Biochemist: The surface this nanobody covers on Campylobacter NAD(P)H-flavin oxidoreductase combines loops, strands and helices, with aromatic side chains scattered among polar ones. Both chains are numbered sequentially, without an antibody numbering scheme.

The target is: MGKFNKTRLKEQKWLSSKSIYKNHIPNPGATTLVSAKYDGDGNAMAITWAQALDYDKVTIVPHNGSCAGTLIEKSGYFAVQIPTAAQAELVSELGTENNSRFDNADKMKNVEIFYQDDIDVPLIADCAARLVCKRITEPHNEQSYDLFISEVVAAYADERIFDGGHWLFEKIPDELKTLHYVAGGRYYLDGKAVDTKRTPISDE

The starting nanobody is: QVQLVESGGGLVRTGGSLRLSCAASGSRQAINLTKWYRQAPGLQREWIATIDFYGDTEYASSVEGRFTGSRENEETVYLYLNNLEPEDTAVYYCEVEFPGNVGGYWGQGTQVTVSS

Predicted structure:
Amino acid sequence: MGKFNKTRLKEQKWLSSKSIYKNHIPNPGATTLVSAKYDGDGNAMAITWAQALDYDKVTIVPHNGSCAGTLIEKSGYFAVQIPTAAQAELVSELGTENNSRFDNADKMKNVEIFYQDDIDVPLIADCAARLVCKRITEPHNEQSYDLFISEVVAAYADERIFDGGHWLFEKIPDELKTLHYVAGGRYYLDGKAVDTKRTPISDE
Amino acid sequence: QVQLVESGGGLVRTGGSLRLSCAASGSRQAINLTKWYRQAPGLQREWIATIDFYGDTEYASSVEGRFTGSRENEETVYLYLNNLEPEDTAVYYCEVEFPGNVGGYWGQGTQVTVSS
């Protein structure tokens, strides 16, 4: 029997300035797969710093040593895709960078890829949803923060998982839920839904 | 370009010690998490240690008490190998993860050879 403890929290300890990893406290949405291609060379990587900016814009912050950032600068296009939990091993494998001598050289060979709508951006099979993105060039953001801003030019979703503008997490098995990365290869799935109840102002 | 270099391996006698280094260069962000692995000839790669961004450590039972990991700074992590035995002979690898990414970078490995 789960009961949320409503006792006032004890005085919280402020993090010291040496806690430079405060960036773990914001927990954004699902872990994503970012894919791009330029001049016949395609690659994909897993990132957690992907975020909506507007109804038709998204941002991503790939690590500055990643191959995806270079491909995006050259091609002007990329995809942001939401994998399912069944893909957790693939997501972790794609997180390895191609510029590493080990493991990176082979990571794309087992990835099923397709293309759509005459955009030369590789799309990864079996993901729950996909956004095809066109880079909005912002040199300062890109050079100073590895921040890419983009316009969404196409969107696709598996209707079993996302339909009618809603994630259907209560209707699908855990294998189809999204992944939420912690660190070191560990993910959480979405938890239990919480609904609020509003009392009308005149309800006295 | 991010480069990850292991060093500090070598030939050492039973009971000896070595300090392995895992150093990253070219990254804008600090190392978030480091894992150490080793692979002996004919065996699968074995996880042996994790050092997180606070410097907290976790070890496989095969090395606990003999190996100690530490974070030197934002770009370098050490693994101290003490009381080495011939069974510790392997290529040692580090895997480094940076913030915002899943997984990360592997080094080329450094050979540790323990003689009787």
């Amino acid at each position: 029997m789960g009961k949320f403890n409503k006792t006032r929290l004890k005085e919280q300890k402020w993090l010291s300035s040496k806690s430079i990893y405060k960036n773990h406290i914001p927990n954004p949405g699902a872990t994503t797969l970012v894919s791009a291609k330029y001049d016949g060379d395609g690659n994909a990587m897993a990132i957690t710093w992907a975020q909506a900016l507007d109804y038709d814009k998204v941002t991503i912050v790939p690590h500055n040593g990643s191959c995806a950032g270079t491909l995006i600068e050259k091609s002007g296009y990329f995809a942001v895709q939401i994998p399912t939990a069944a893909q957790a091993e693939l997501v972790s494998e794609l997180g390895t960078e191609n510029n590493s001598r080990f493991d990176n050289a082979d990571k794309m060979k087992n990835v099923e890829i397709f293309y759509q709508d005459d955009i030369d951006v590789p799309l990864i099979a079996d993901c729950a949803a996909r956004l095809v993105c066109k880079r909005i060039t912002e040199p300062h953001n890109e050079q100073s923060y590895d921040l890419f801003i983009s316009e969404v030019v196409a969107a696709y979703a598996d209707e079993r998982i996302f339909d009618g503008g809603h994630w259907l997490f209560e209707k699908i098995p855990d294998e189809l839920k999204t992944l939420h990365y912690v660190a070191g290869g560990r993910y959480y799935l979405d938890g239990k839904a919480v609904d609020t109840k509003r009392t009308p102002i005149s309800d006295e | 370009q991010v480069q990850l270099v292991e060093s500090g391996g070598g030939l050492v006698r039973t009971g000896g010690s070595l300090r392995l280094s895992c150093a990253a260069s070219g990254s804008r962000q600090a190392i978030n998490l480091t894992k150490w692995y080793r692979q002996a000839p004919g065996l699968q790669r074995e996880w042996i240690a994790t050092i997180d961004f606070y410097g907290d450590t976790e070890y496989a039972s095969s090395v606990e008490g003999r190996f100690t990991g530490s974070r030197e700074n934002e770009e370098t992590v050490y693994l101290y190998l003490n009381n080495l035995e011939p069974e510790d002979t392997a290529v040692y690898y580090c895997e480094v993860e940076f913030p915002g990414n899943v997984g990360g970078y592997w080094g080329q490995g450094t050979q540790v050879t323990v003689s009787s």

How do they meet?

Structural biologist: Every structure and outcome here is computed, not measured. The binder's CDR1 lies along target His63 and Asn64, CDR2 sits near target Tyr21, and CDR3 spreads across target Thr48, Trp49, His63 and Tyr181. Each round modifies the running best binder and is compared with it.

Biochemist: What happens with p.Leu33Ala in CDR1 and p.Tyr54Trp in CDR2?

Structural biologist: The pair is predicted to destabilize the complex severely, so the starting design stays. Binder Leu33 originally grazes target Ala183 and Gly184, while Tyr54 rests on target Ser19. The variant has no reliable placement on the target, and neither the smaller side chain nor the larger ring can be singled out.

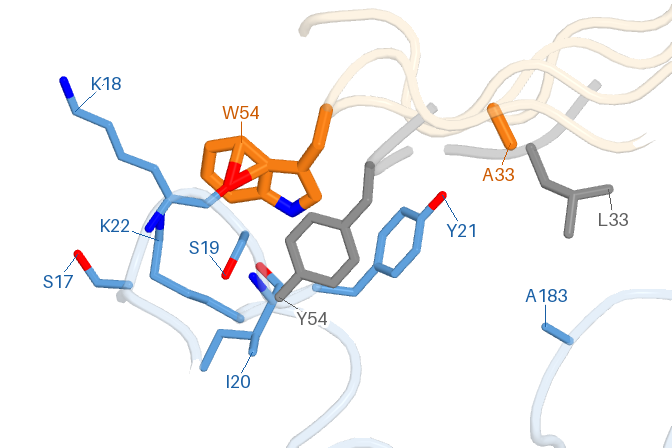
The p.Leu33Ala and p.Tyr54Trp sites near target Ser19 and Ala183, with old side chains gray, new ones orange and target residues blue. Here and below, any dashes link polar atoms that lie close in one sampled model; some don't hold up in repeat predictions, and the text doesn't count them.

Biochemist: And p.Ala30Leu, in CDR1?

Structural biologist: Predicted binding is essentially unchanged, and it is not kept. Neither alanine nor leucine makes a lasting contact with the target, so the added hydrophobic surface probably has nothing to bury itself against.

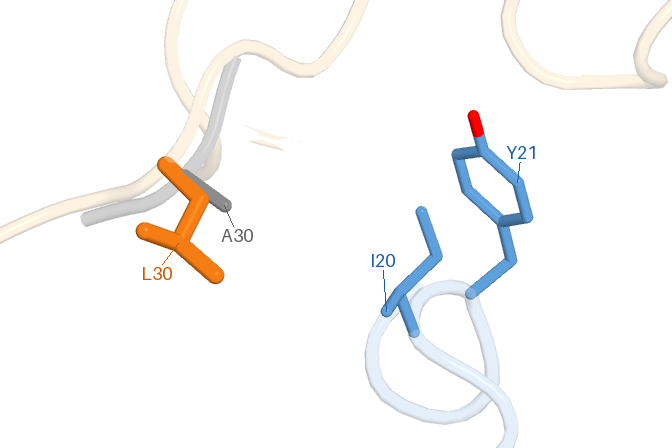
Binder p.Ala30Leu with target Ile20 and Tyr21.

Biochemist: How about p.Asn101Tyr in CDR3?

Structural biologist: It is expected neither to help nor to hurt, so asparagine stays. Binder Asn101 leans on target His63. Tyrosine keeps that contact, adds target Pro62, and hydrogen-bonds to the backbone of target Val61 and Pro62. Extra contacts need not bring a net gain.

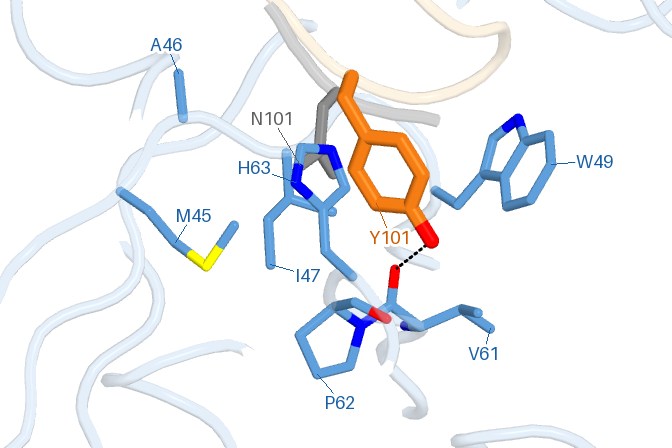
Binder p.Asn101Tyr with target Val61, Pro62 and His63.

Biochemist: What about p.Tyr54Asp in CDR2 with p.Tyr105Asn in CDR3?

Structural biologist: This is a better predicted binder and becomes the running best. At binder position 54, tyrosine's contact with target Ser19 gives way to aspartate brushing target Ser17 and Tyr21. Binder Tyr105 lies against target His63 and Glu97, hydrogen-bonding to the histidine, whereas asparagine touches and hydrogen-bonds to target Ser100. Small polar groups may suit these serine-bearing patches, but the substitutions share the credit.

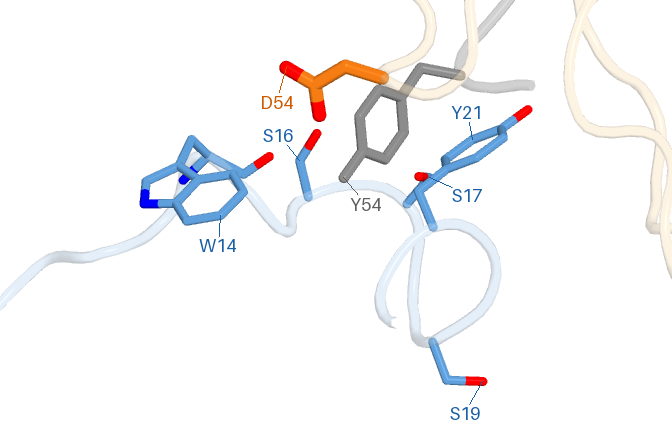
Binder p.Tyr54Asp with target Ser17, Ser19 and Tyr21.

Biochemist: What does p.Phe53Tyr do in CDR2?

Structural biologist: By the model, it is about as likely to bind, and it is not adopted. Both rings nestle against target Tyr21 and His24, and the binder's backbone hydrogen bond to that tyrosine persists. The new residue also reaches target Ala183, but its hydroxyl finds no evident partner.

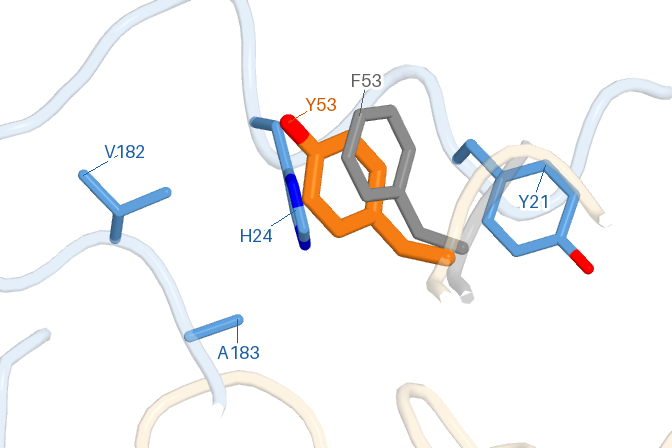
Binder p.Phe53Tyr with target Tyr21, His24 and Ala183.

Biochemist: And its neighbor, with p.Asp52Trp?

Structural biologist: That is expected to hurt, so aspartate stays. Binder Asp52 has no consistent target contact. Tryptophan reaches target Ala183, but binder Phe53 trades target His24 for Ile20, and binder Pro99 loses target Asn23. The bulky indole may displace neighbors that are already well seated.

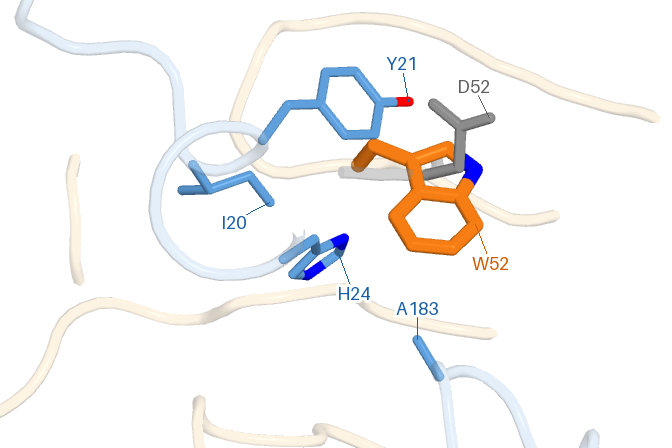
Binder p.Asp52Trp with target Ile20, Tyr21, His24 and Ala183.

Biochemist: Suppose p.Phe53Ala is combined with p.Glu97Ser in CDR3?

Structural biologist: The result is a far poorer predicted binder and is dropped. Binder Phe53 normally covers target Tyr21 and His24. Binder Glu97 lies against target Tyr181, hydrogen-bonding to it and to the backbone of target Gly184. With both side chains shortened, no dependable arrangement emerges, and either loss could be responsible.

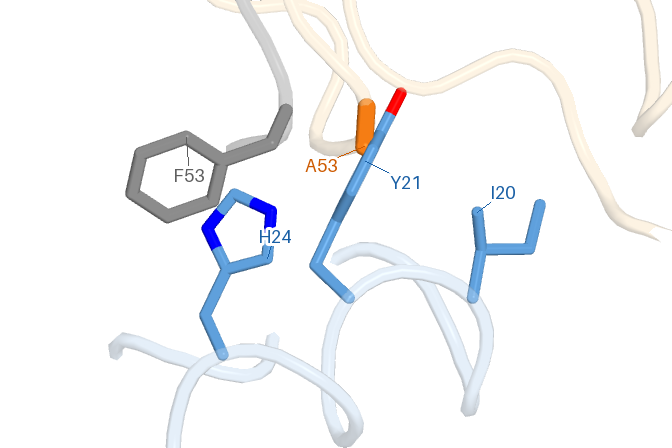
Binder p.Phe53Ala, laid onto the earlier design's pose, with target Ile20, Tyr21 and His24.

Biochemist: What follows from p.Gln29Arg in CDR1?

Structural biologist: It is predicted to stabilize the complex, and joins Asp54 and Asn105 in the running best. Binder Gln29 only skims target Trp49 and His63. Arginine settles against both and hydrogen-bonds to the backbone of target Val61 and Pro62. Its length and guanidinium group plausibly let it lie along the rings while donating to backbone carbonyls.

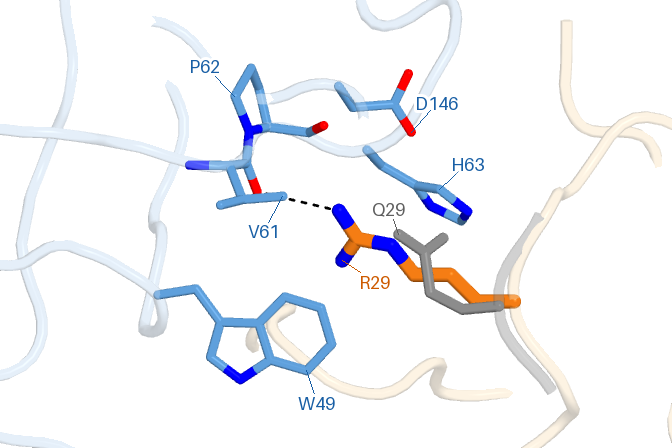
Binder p.Gln29Arg with target Trp49, Val61, Pro62 and His63.

Biochemist: How does p.Phe53Ser fare alongside p.Val102Arg in CDR3?

Structural biologist: This variant is much less likely to bind, by the model, and is set aside. Serine at binder position 53 touches target Ile20 instead of Tyr21 and His24. Binder Val102 fits among target Ala46, Val91, Ser92 and Tyr181; arginine gives up Ala46 and Val91 and reaches target Tyr187. Losing a ring and putting charge in a largely nonpolar pocket could each be costly.

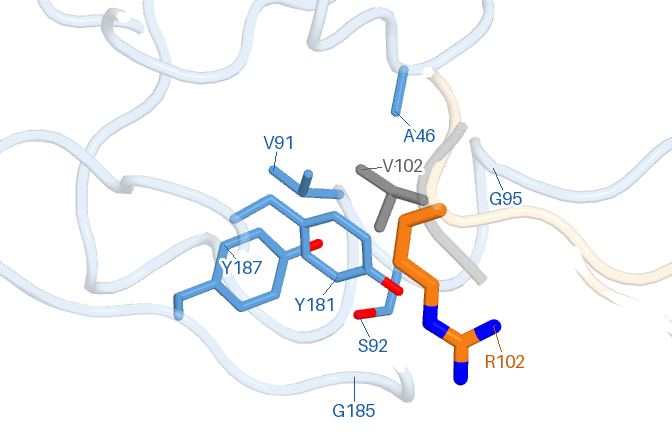
Binder p.Val102Arg with target Ala46, Val91, Ser92, Tyr181 and Tyr187.

Biochemist: What about the CDR3 pair p.Gly100Ala and p.Gly103Ile?

Structural biologist: They are expected to hurt considerably, so both glycines stay. The backbone of binder Gly100 hydrogen-bonds to target Thr48; alanine loses this and touches target Trp49. Binder Gly103 lies lightly near target Ser92, Thr96 and Tyr181, while isoleucine presses on Thr96. Binder Arg29 also shifts from target Val61, Pro62 and His63 toward Asp146. The loop may need glycine's compactness or flexibility at one or both positions.

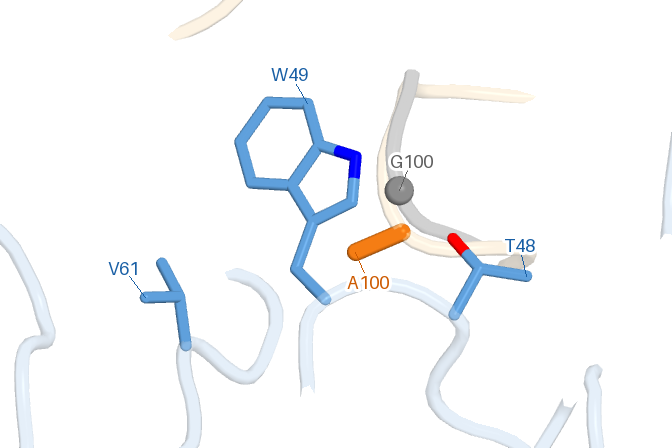
Binder p.Gly100Ala with target Thr48, Trp49 and Val61.

Biochemist: And p.Ser27Asn with p.Asn32Asp, both in CDR1?

Structural biologist: Predicted stability hardly moves, and neither is carried forward. Binder Ser27 hydrogen-bonds to target His63, which asparagine merely brushes. Aspartate at binder position 32 preserves the hydrogen bond to target His24 and adds contact with it. These polar exchanges may be mild, or may offset each other.

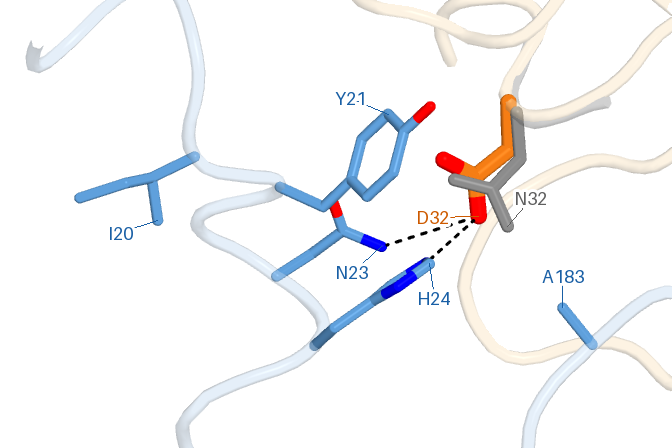
Binder p.Asn32Asp with target Tyr21, Asn23 and His24.

Biochemist: What does p.Arg28Leu do in that loop?

Structural biologist: A large destabilization of the complex is predicted, so arginine stays. Binder Arg28 forms a salt bridge with target Asp146 and a hydrogen bond to the backbone of target Gln143. Leucine can make neither, though its contact and backbone hydrogen bond with target Asn64 survive. Binder Arg29 picks up the bridge to Asp146, apparently without making up the loss.

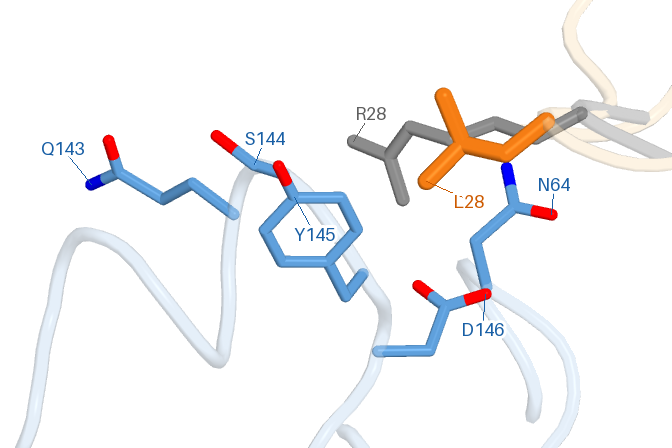
Binder p.Arg28Leu with target Asn64, Gln143 and Asp146.

Biochemist: And p.Glu97Val by itself?

Structural biologist: By the model, binding becomes far less likely, and glutamate is retained. Valine is too short and nonpolar to reproduce binder Glu97's hydrogen bonds to target Tyr181 and Gly184, and the nanobody no longer has a well-defined position. With nothing else changed, this suggests the glutamate is an anchor.

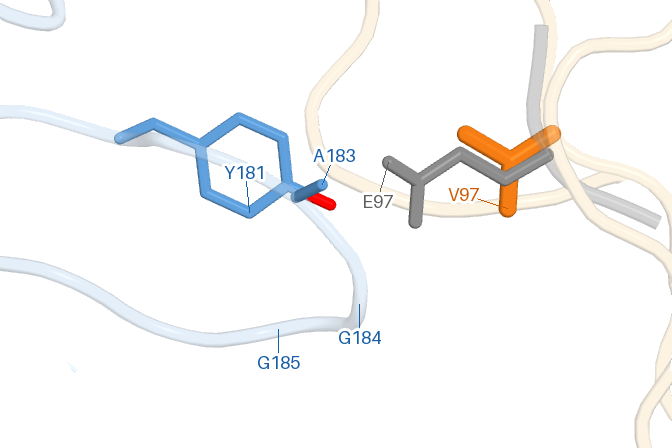
Binder p.Glu97Val with target Tyr181, Ala183 and Gly184.

Biochemist: How does p.Asn101His compare?

Structural biologist: It gives a poorer predicted binder and is not kept. In the running best, binder Asn101 both touches and hydrogen-bonds to target His63. Histidine keeps the contact and adds target Met45, but loses the hydrogen bond. Ring size alone is an unlikely cause, since tyrosine, which finds backbone partners, is tolerated in the earlier round.

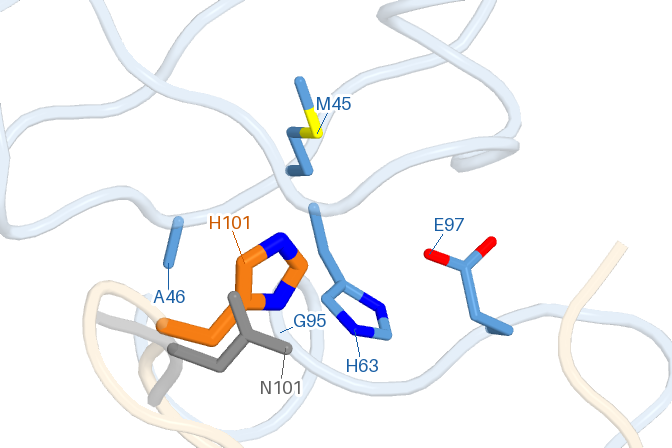
Binder p.Asn101His with target Met45, Ala46 and His63.

Biochemist: What about p.Glu97Met with p.Phe98Val in CDR3?

Structural biologist: Together they are expected to hurt badly, and both are discarded. Methionine has roughly the reach of binder Glu97 but lacks its carboxylate for target Tyr181 and Gly184, and valine removes the ring that binder Phe98 sets against target His63. No trustworthy complex emerges, so their shares cannot be separated.

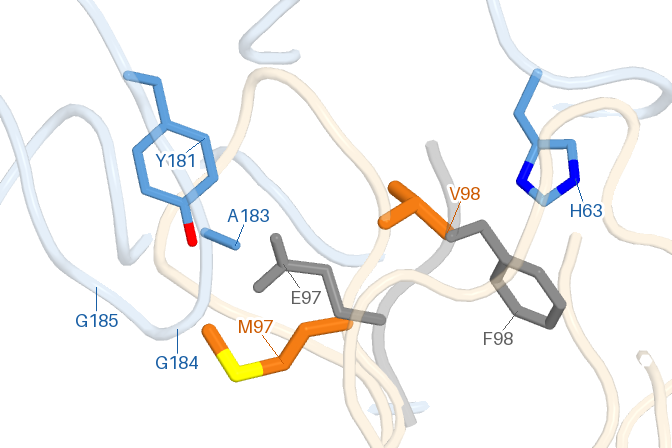
Binder p.Glu97Met and p.Phe98Val, laid onto the earlier design's pose, with target His63, Tyr181 and Gly184.

Biochemist: And p.Arg29His in CDR1 with p.Pro99Leu in CDR3?

Structural biologist: The pair is predicted to destabilize the complex, leaving the running best as it is. Histidine at binder position 29 still meets target Trp49 and His63 but lacks arginine's hydrogen bonds to target Val61 and Pro62. Leucine keeps binder Pro99's contact with target Trp49 and exchanges target Asn23 for His24. The missing bonds or the loss of proline's rigidity could account for it.

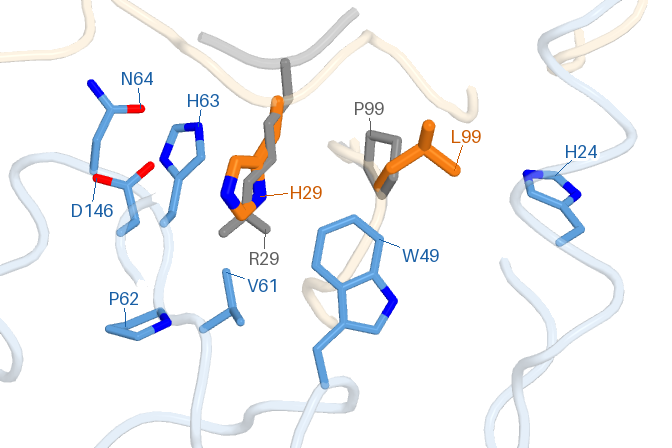
Binder p.Arg29His and p.Pro99Leu with target His24, Trp49, Val61, Pro62 and His63.

Biochemist: What comes of p.Asn101Met with p.Val102Trp?

Structural biologist: Predicted binding is much poorer, so neither is kept. Methionine touches target His63 and Glu97 but loses binder Asn101's hydrogen bond. Tryptophan keeps binder Val102's partners, spreads to others including target Thr31, Ile47 and Thr48, and hydrogen-bonds to target Tyr187. However, backbone pairing disappears between binder Gly100 and target Thr48, and between binder Trp106 and target Ser100. An overfilled pocket may be levering the loop away, though methionine could contribute.

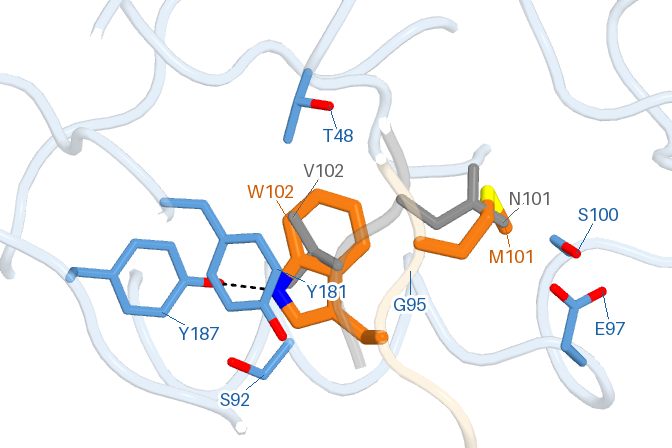
Binder p.Asn101Met and p.Val102Trp with target Thr48, Glu97, Ser100, Tyr181 and Tyr187.

Biochemist: And p.Phe98Asn?

Structural biologist: That is much less likely to bind, by the model, so phenylalanine stays. Asparagine still touches target His63, so the local contact explains little. Nearby, hydrogen bonds vanish from binder Ser27 to target His63, binder Arg28 to target Asn64, and binder Arg29 to target Val61. The aromatic ring may help hold CDR1 in position.

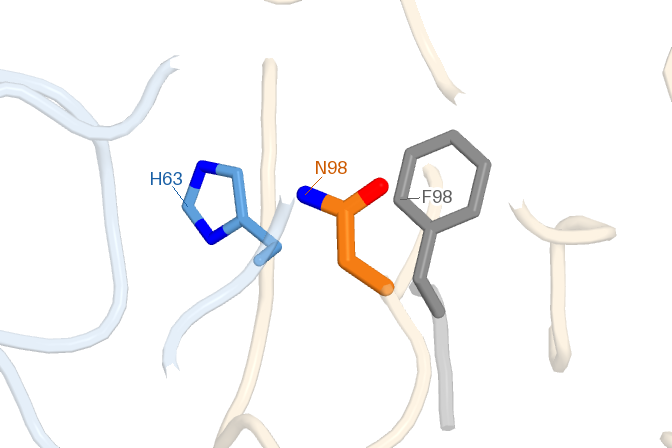
Binder p.Phe98Asn with target His63.

Biochemist: Which design comes out best overall?

Structural biologist: The one carrying p.Gln29Arg, p.Tyr54Asp and p.Tyr105Asn. It is a far better predicted binder than the start, although its modelled interface is only moderately confident. In it, binder Asp54 hydrogen-bonds to target Tyr21, and the binder's framework residues Arg45, Tyr93 and Trp106 meet target Phe102.

Its sequence is: QVQLVESGGGLVRTGGSLRLSCAASGSRRAINLTKWYRQAPGLQREWIATIDFDGDTEYASSVEGRFTGSRENEETVYLYLNNLEPEDTAVYYCEVEFPGNVGGNWGQGTQVTVSS

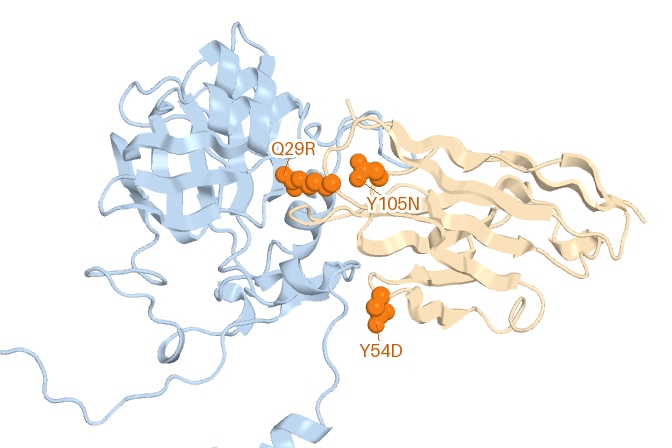
The whole final complex, with the target pale blue, the binder pale orange and side chains that differ from the start as orange spheres.

Biochemist: So what does this target want from a binder?

Structural biologist: Single substitutions give the clearest guidance. The predictions favor arginine at binder position 28 for target Asp146 and Gln143, and at 29 for target Trp49, His63 and the adjoining backbone. They favor glutamate at binder 97 for target Tyr181 and Gly184, and phenylalanine at 98 beside target His63. Binder 101 appears to need a side chain that finds a hydrogen-bond partner, and 53 accepts phenylalanine or tyrosine against target Tyr21 and His24.

Less certainly, because the evidence comes from paired substitutions, they favor small polar residues at binder 54 and 105, glycines at 100 and 103, and compact, nonpolar valine at 102. They argue against replacing the charged anchors with hydrophobic residues, or adding bulk at binder 52 or within CDR3 where new contacts come at the expense of established ones.